Scientist: The target is a bacterial molybdopterin adenylyltransferase, and the binder is a nanobody.

Target sequence: MLRVGILTVSDRATAGVYEDRGGPAVRDFCEANLADHAGGWEPHSRVVPDEPPQIREAVLDLINEGCRLIIATGGTGPTARDVTPEAILPLLDKELPGFAEKMRADAWDEVPTAILARQACGVRGNALILTLPGSPKAIPQCLGAVWGAVPHCLKLIADNRPADV

Starting nanobody: QVQLVESGGGSVQAGGSLRLSCAASGSSFIIIRMGWYRQAPGKQRELVAAIIGYRTKQYADFVKGRFTISRDNAKNTVYLQMNSLKPEDTAVYYCKAYVGLLGGPLRLAKYWGQGTQVTVSS

Predicted starting complex, target first:
């Protein structure tokens, strides 16, 4: 059983003003691309505002629920309210900057504004944490760009322990 | 709400090449995964190749570098270049797409093309 944490970071989705489309896009991607995973998979979802303490708490809760892959969407742009990277980076035992680099590079020819995204990606204990833009169109493109590395990374870190517990 | 149109099938001698295409059309959708399956008479449908996102490619083991999948993102079209064809490649080739429908609540939908015959004679 692969538990996948799906975290939506959005003031508007939290307030109920805007229907969350990021979380469902992540779930749809996983359904399309984890169907063959031995033992199956299940989503663990959260919606939080663009507030660093609540982002960090949600990530840690998802790790404590046994999520091995955590995908956070939203809050990766350049505006004052975009704080997901700043919330996530301190949680990482090791940053894996190649994930974000690949996501931006793959998108560049199709979406030149991809370079404005500030995804933070890395590992904490046995969990791989990926952050993505919040757009439903960007999510499958970003995850698709790096998906060749995700199963192998999860195997490599399976026996890791959190650095500070 | 999404249609897949396959083309490029036909007959060719062993060692020859064919290029299949599959164009996705419709309103308000995003492509999550798209690719090709094949079914020979009396056999189960099997994956040939798929693209995830813009460029991540997966191939069945039997392809062994003979086939190349590619995507024209502007046209929502996926191509399968089939080189060094063998008689055992004879099958109906089906395009399959996983899409996210954007009109209303986001939801996953799966579509199959109608199939295109590929025949490889010795």
């Amino acid at each position: 059983m692969l538990r996948v944490g799906i975290l939506t970071v959005s003031d508007r989705a939290t307030a109920g003003v805007y229907e969350d489309r990021g979380g469902p896009a992540v779930r749809d991607f996983c359904e399309a691309n984890l169907a063959d995973h031995a033992g199956g998979w299940e989503p663990h979802s959260r919606v939080v505002p663009d507030e660093p303490p609540q982002i960090r708490e949600a990530v840690l809760d998802l790790i404590n629920e046994g999520c091995r892959l955590i995908i956070a969407t939203g809050g990766t742009g350049p505006t004052a309210r975009d704080v997901t990277p700043e919330a996530i980076l301190p949680l990482l035992d090791k940053e894996l900057p190649g994930f974000a680099e690949k996501m931006r590079a793959d998108a560049w020819d199709e979406v030149p504004t991809a370079i404005l995204a500030r995804q933070a990606c890395g590992v904490r204990g046995n969990a791989l944490i990926l952050t993505l833009p919040g757009s439903p169109k960007a999510i499958p493109q970003c995850l698709g760009a790096v998906w060749g590395a995700v199963p192998h990374c999860l195997k490599l870190i399976a026996d890791n322990r959190p650095a500070d517990v | 709400q999404v249609q897949l149109v396959e083309s490029g099938g036909g007959s060719v001698q062993a060692g020859g090449s064919l290029r299949l295409s599959c164009a996705a059309s419709g309103s308000s959708f995003i492509i999550i995964r798209m690719g090709w399956y094949r079914q020979a008479p009396g056999k189960q449908r099997e994956l040939v190749a798929a693209i995830i996102g813009y460029r991540t490619k997966q191939y069945a083991d039997f392809v062994k570098g003979r086939f190349t999948i590619s995507r024209d993102n502007a046209k929502n079209t996926v191509y399968l270049q089939m080189n060094s064809l063998k008689p055992e490649d004879t099958a109906v080739y089906y395009c399959k797409a996983y899409v996210g429908l954007l009109g209303g609540p986001l939801r996953l939908a799966k579509y199959w093309g109608q199939g295109t015959q590929v025949t490889v004679s010795s």

Where is the site?

Colleague: It is mostly helical, taking in target residues from Arg21 to Asn33, Lys102 to Glu110 and Pro140 to Gly148, plus loop residues such as Lys137. Numbering is sequential along each chain, without an antibody scheme. All structures are computed, and every binding change reflects how a structure prediction model scores the interface, not a measurement.

Scientist: The starting design is our incumbent. What does I32T do in CDR1?

Colleague: It is predicted to bind far worse. Binder Ile32 packs against target Phe29 and Pro140, a hydrophobic patch that probably suits the smaller, polar threonine poorly. The variant has no reliable pose, so its contacts are unknown.

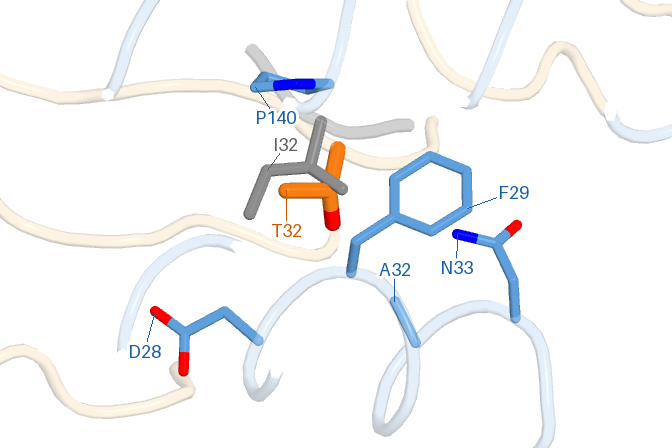
I32T near target Phe29 and Pro140, with the old side chain gray, the new one orange and target residues blue. Dashes in these pictures mark polar contacts in a single prediction; the text goes by what most predictions agree on, which may be fewer bonds.

Scientist: And I52M, in CDR2?

Colleague: The score is about level, so the incumbent stays. Binder Ile52 lies against target Phe29, Asn33 and Gly144. Methionine keeps Gly144 and trades the others for Trp147, while binder Tyr54 gains a backbone hydrogen bond to target Asp106. Either hydrophobic side chain seems acceptable.

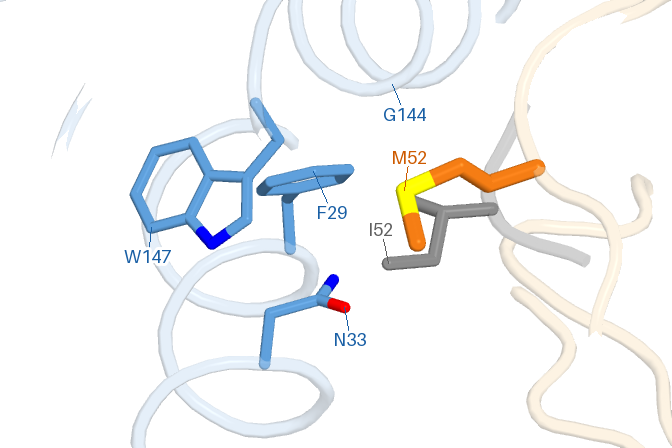
I52M with target Phe29, Asn33, Gly144 and Trp147.

Scientist: What about its neighbour, with G53S?

Colleague: The modelled interaction gets weaker. Binder Gly53 only grazes target Pro140 and Gly144, and the serine variant cannot be placed with confidence. There may be little room for a side chain, or the loop may need glycine's flexibility.

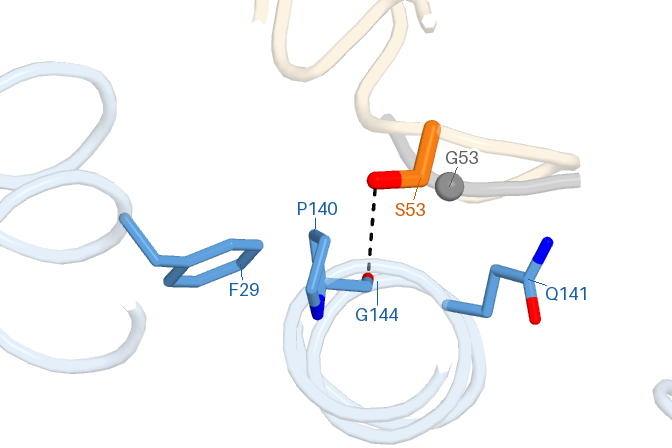
G53S beside target Pro140 and Gly144.

Scientist: How does I32N+L108K fare?

Colleague: It is inferior by the score. In CDR1, Asn32 keeps target Phe29 and adds a backbone hydrogen bond to target Asn33, but loses Pro140. In CDR3, Leu108 packs on target Asp28 and Glu31 and bonds to Asp28 through its backbone, whereas lysine makes no lasting contact despite those acids. Binder Arg55 also loses its salt bridge to target Asp109, and binder Leu106 leaves target Ala25. Neither edit can be blamed alone.

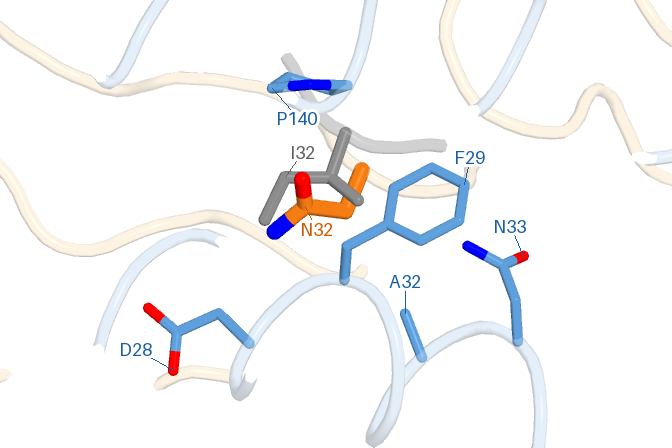
I32N among target Phe29, Asn33 and Pro140.

Scientist: What happens with I30W in CDR1?

Colleague: Predicted binding is far worse. Binder Ile30 rests on target Lys137 and Pro140, and tryptophan yields no dependable pose. Its large ring may not fit where a compact aliphatic group does.

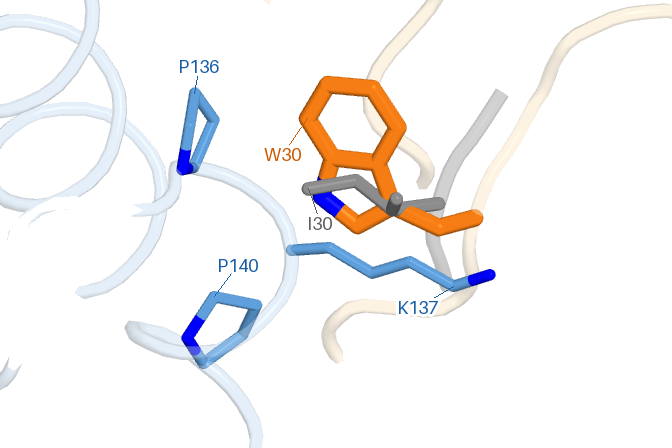
I30W by target Pro136, Lys137 and Pro140.

Scientist: And R33I, in the same loop?

Colleague: The modelled interaction gets much weaker. Binder Arg33 hydrogen-bonds to target Asn33, which an isoleucine side chain cannot do. That loss is a plausible cause, though the variant's placement is too uncertain to confirm it.

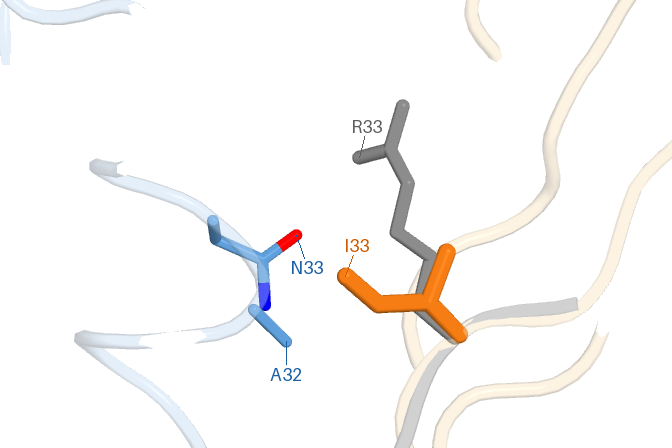
R33I near target Ala32 and Asn33, with the variant laid onto the earlier design's pose.

Scientist: In CDR3, what comes of L102E+P105S?

Colleague: The score is essentially unchanged, and the pair is not kept. Binder Leu102's backbone hydrogen bond to target Arg21 gives way to a salt bridge from Glu102 to target Lys137. Binder Ser105 hydrogen-bonds to target Glu19, which proline only brushes. Exposed polar contacts compete with water, which may explain the lack of gain.

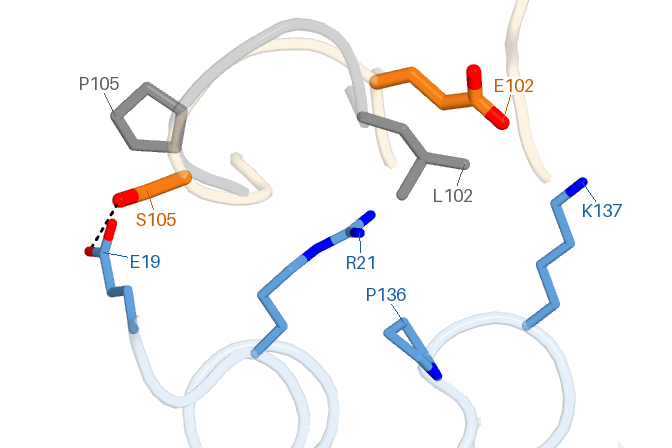
L102E+P105S with target Glu19, Arg21 and Lys137.

Scientist: What about Y54T+G104N, across CDR2 and CDR3?

Colleague: That design is predicted to bind worse. Binder Tyr54 packs on target Glu110 and Gln141, while the shorter threonine holds no steady contact. Binder Asn104 packs on and hydrogen-bonds to target Arg21, replacing glycine's backbone bond. Binder Ile32 loses target Pro140, and binder Arg55 loses its bond to the target Asp106 backbone and sits near the like-charged target Lys102. The two edits' effects cannot be separated.

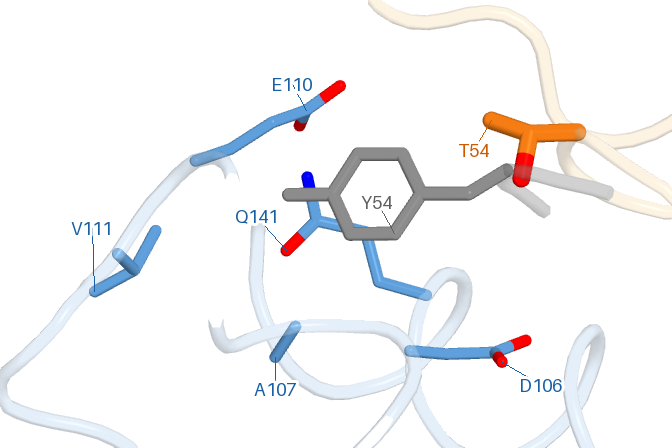
Y54T facing target Asp106, Glu110 and Gln141.

Scientist: How does T56S do in CDR2?

Colleague: By the score, it is inferior. Both side chains hydrogen-bond to the backbone of target Gly144, but binder Arg55 loses its bond to the target Asp106 backbone. Threonine's methyl group may help steady the loop.

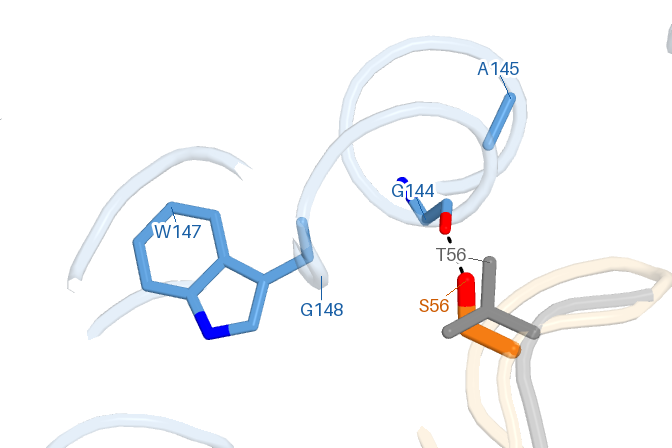
T56S near target Gly144, Ala145 and Trp147.

Scientist: And R55M, next door?

Colleague: The modelled interaction weakens. Methionine still packs on target Asp106, but lacks arginine's hydrogen bond to that residue's backbone and its salt bridge to target Asp109. This acidic stretch seems to want more than a long chain.

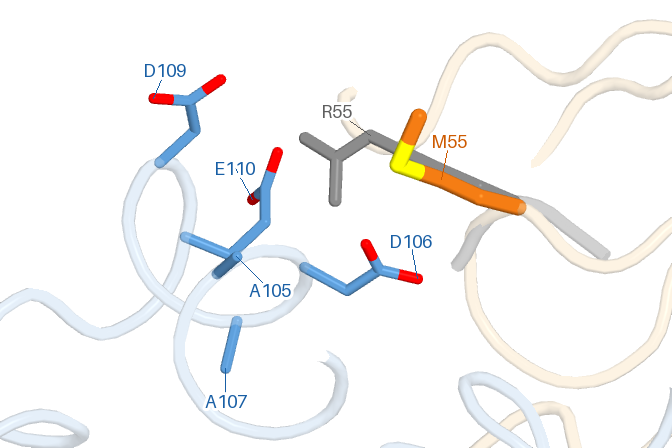
R55M alongside target Asp106 and Asp109.

Scientist: What does G53L give?

Colleague: It is predicted to bind far worse. Glycine's light touch on target Pro140 and Gly144 gives way to no trustworthy pose. Leucine costs more than serine does, which fits a shortage of space.

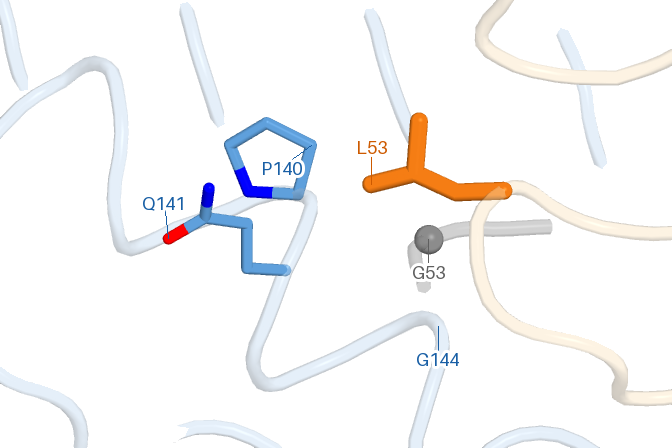
G53L with target Pro140, Gln141 and Gly144.

Scientist: What about Y54R?

Colleague: It is predicted to bind better and becomes the incumbent. Binder Arg54 keeps tyrosine's packing on target Glu110 and Gln141, adding salt bridges to Asp106 and Glu110 and a hydrogen bond to Gln141. Its reach and positive charge appear to suit these acids, outweighing the loss of binder Arg55's salt bridge to target Asp109.

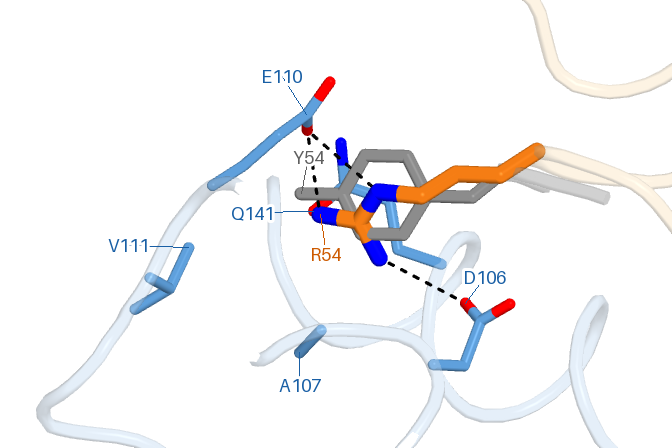
Y54R among target Asp106, Glu110 and Gln141.

Scientist: With Y54R in place, how does R33D+G104K fare?

Colleague: It is far inferior by the score. In the incumbent, binder Arg33 bonds to target Asn33 and binder Gly104 just skims target Arg21. The variant has no credible pose. Losing the arginine fits the R33I result, but lysine near target Arg21 could also contribute.

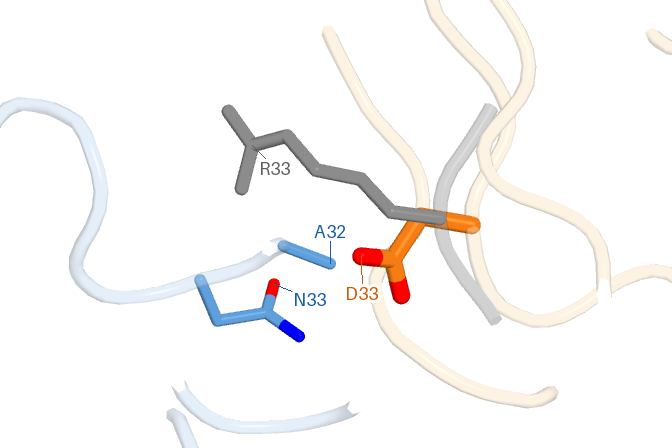
R33D by target Ala32 and Asn33, with the variant laid onto the earlier design's pose.

Scientist: And G104H+P105I in CDR3?

Colleague: The modelled interaction gets stronger, so both edits join Y54R in the incumbent. The contacts don't explain why. Glycine and proline each graze target Arg21; binder His104 only brushes target Glu19 and Arg21, and binder Ile105 has no persistent contact. Loop shape may matter, but neither edit earns the credit alone.

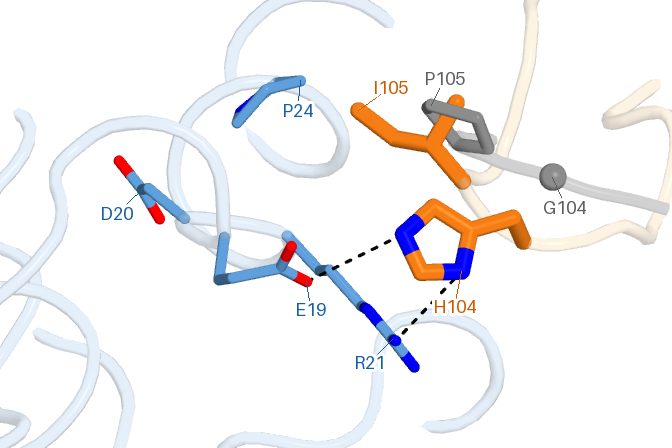
G104H+P105I near target Glu19 and Arg21.

Scientist: What happens with R54I?

Colleague: That design is predicted to bind far worse than the incumbent, so arginine stays. Isoleucine gives up all of the salt bridges, packing and hydrogen bonding with target Asp106, Glu110 and Gln141. Binder Arg55 loses its bond to the target Asp106 backbone too, although binder Ile52 gains packing on target Asn33. A short, branched side chain apparently cannot serve this polar patch.

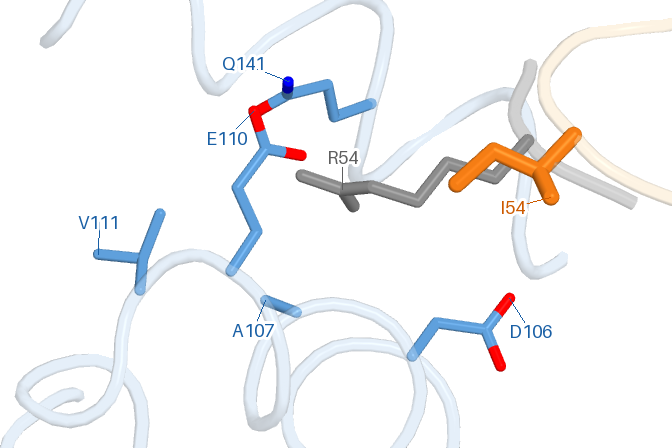
R54I opposite target Asp106, Glu110 and Gln141.

Scientist: How about G100Q in CDR3?

Colleague: It is superior by the score and is carried forward. Binder Gly100 has no stable contact, whereas glutamine packs on target Asp28 and hydrogen-bonds to it, probably filling an unused space. Binder Arg55 gains packing on target Asp106, binder Gly103 gains a backbone bond to target Arg21, and binder Leu106 exchanges target Pro140 for Arg21.

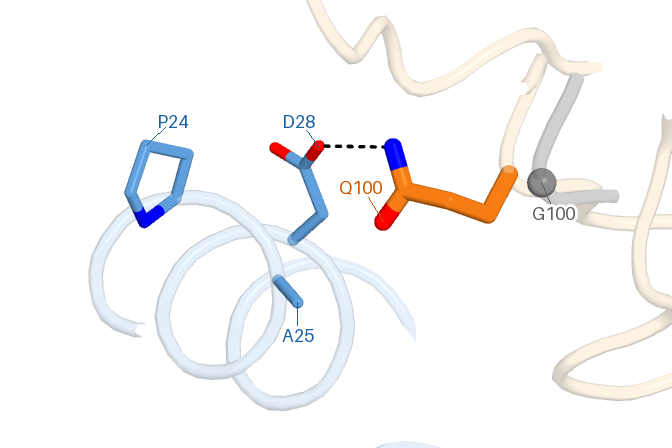
G100Q with target Pro24, Ala25 and Asp28.

Scientist: Which design is best overall?

Colleague: The one carrying Y54R+G100Q+G104H+P105I. It is predicted to bind far better than the start, with a confidently modelled interface.

Final nanobody: QVQLVESGGGSVQAGGSLRLSCAASGSSFIIIRMGWYRQAPGKQRELVAAIIGRRTKQYADFVKGRFTISRDNAKNTVYLQMNSLKPEDTAVYYCKAYVQLLGHILRLAKYWGQGTQVTVSS

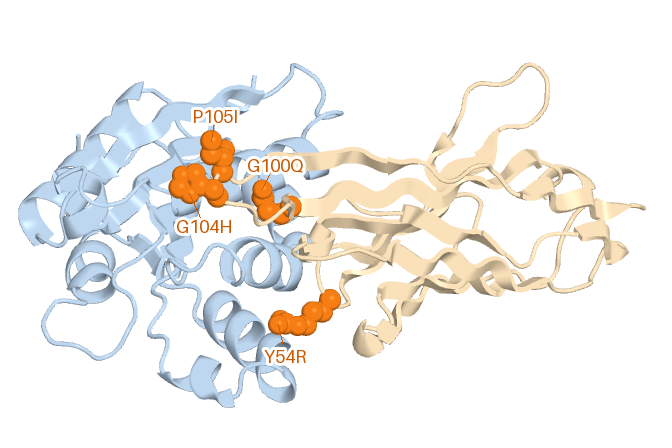
The whole final complex, with the target pale blue, the binder pale orange and side chains that differ from the start as orange spheres.

Scientist: So what does this target want from a binder?

Colleague: The predictions favor a compact hydrophobic centre with long polar side chains around it. Binder Ile30 covers target Lys137 and Pro140, Ile32 covers target Phe29, and position 52 takes isoleucine or methionine. Binder Arg33 supplies a hydrogen bond to target Asn33.

In CDR2, they favor glycine at 53, arginines at 54 and 55 facing target Asp106 and Glu110, and threonine at 56 against the backbone of target Gly144 and Ala145. In CDR3, they favor glutamine at 100 to meet target Asp28, with binder Leu106 and Leu108 packing nearby. His104 and Ile105 are supported only as a pair.

The predictions argue against a bulky ring at binder position 30, small polar residues at 32, side chains at 53, short ones at 54, serine at 56, and replacing the arginine at 33 or 55.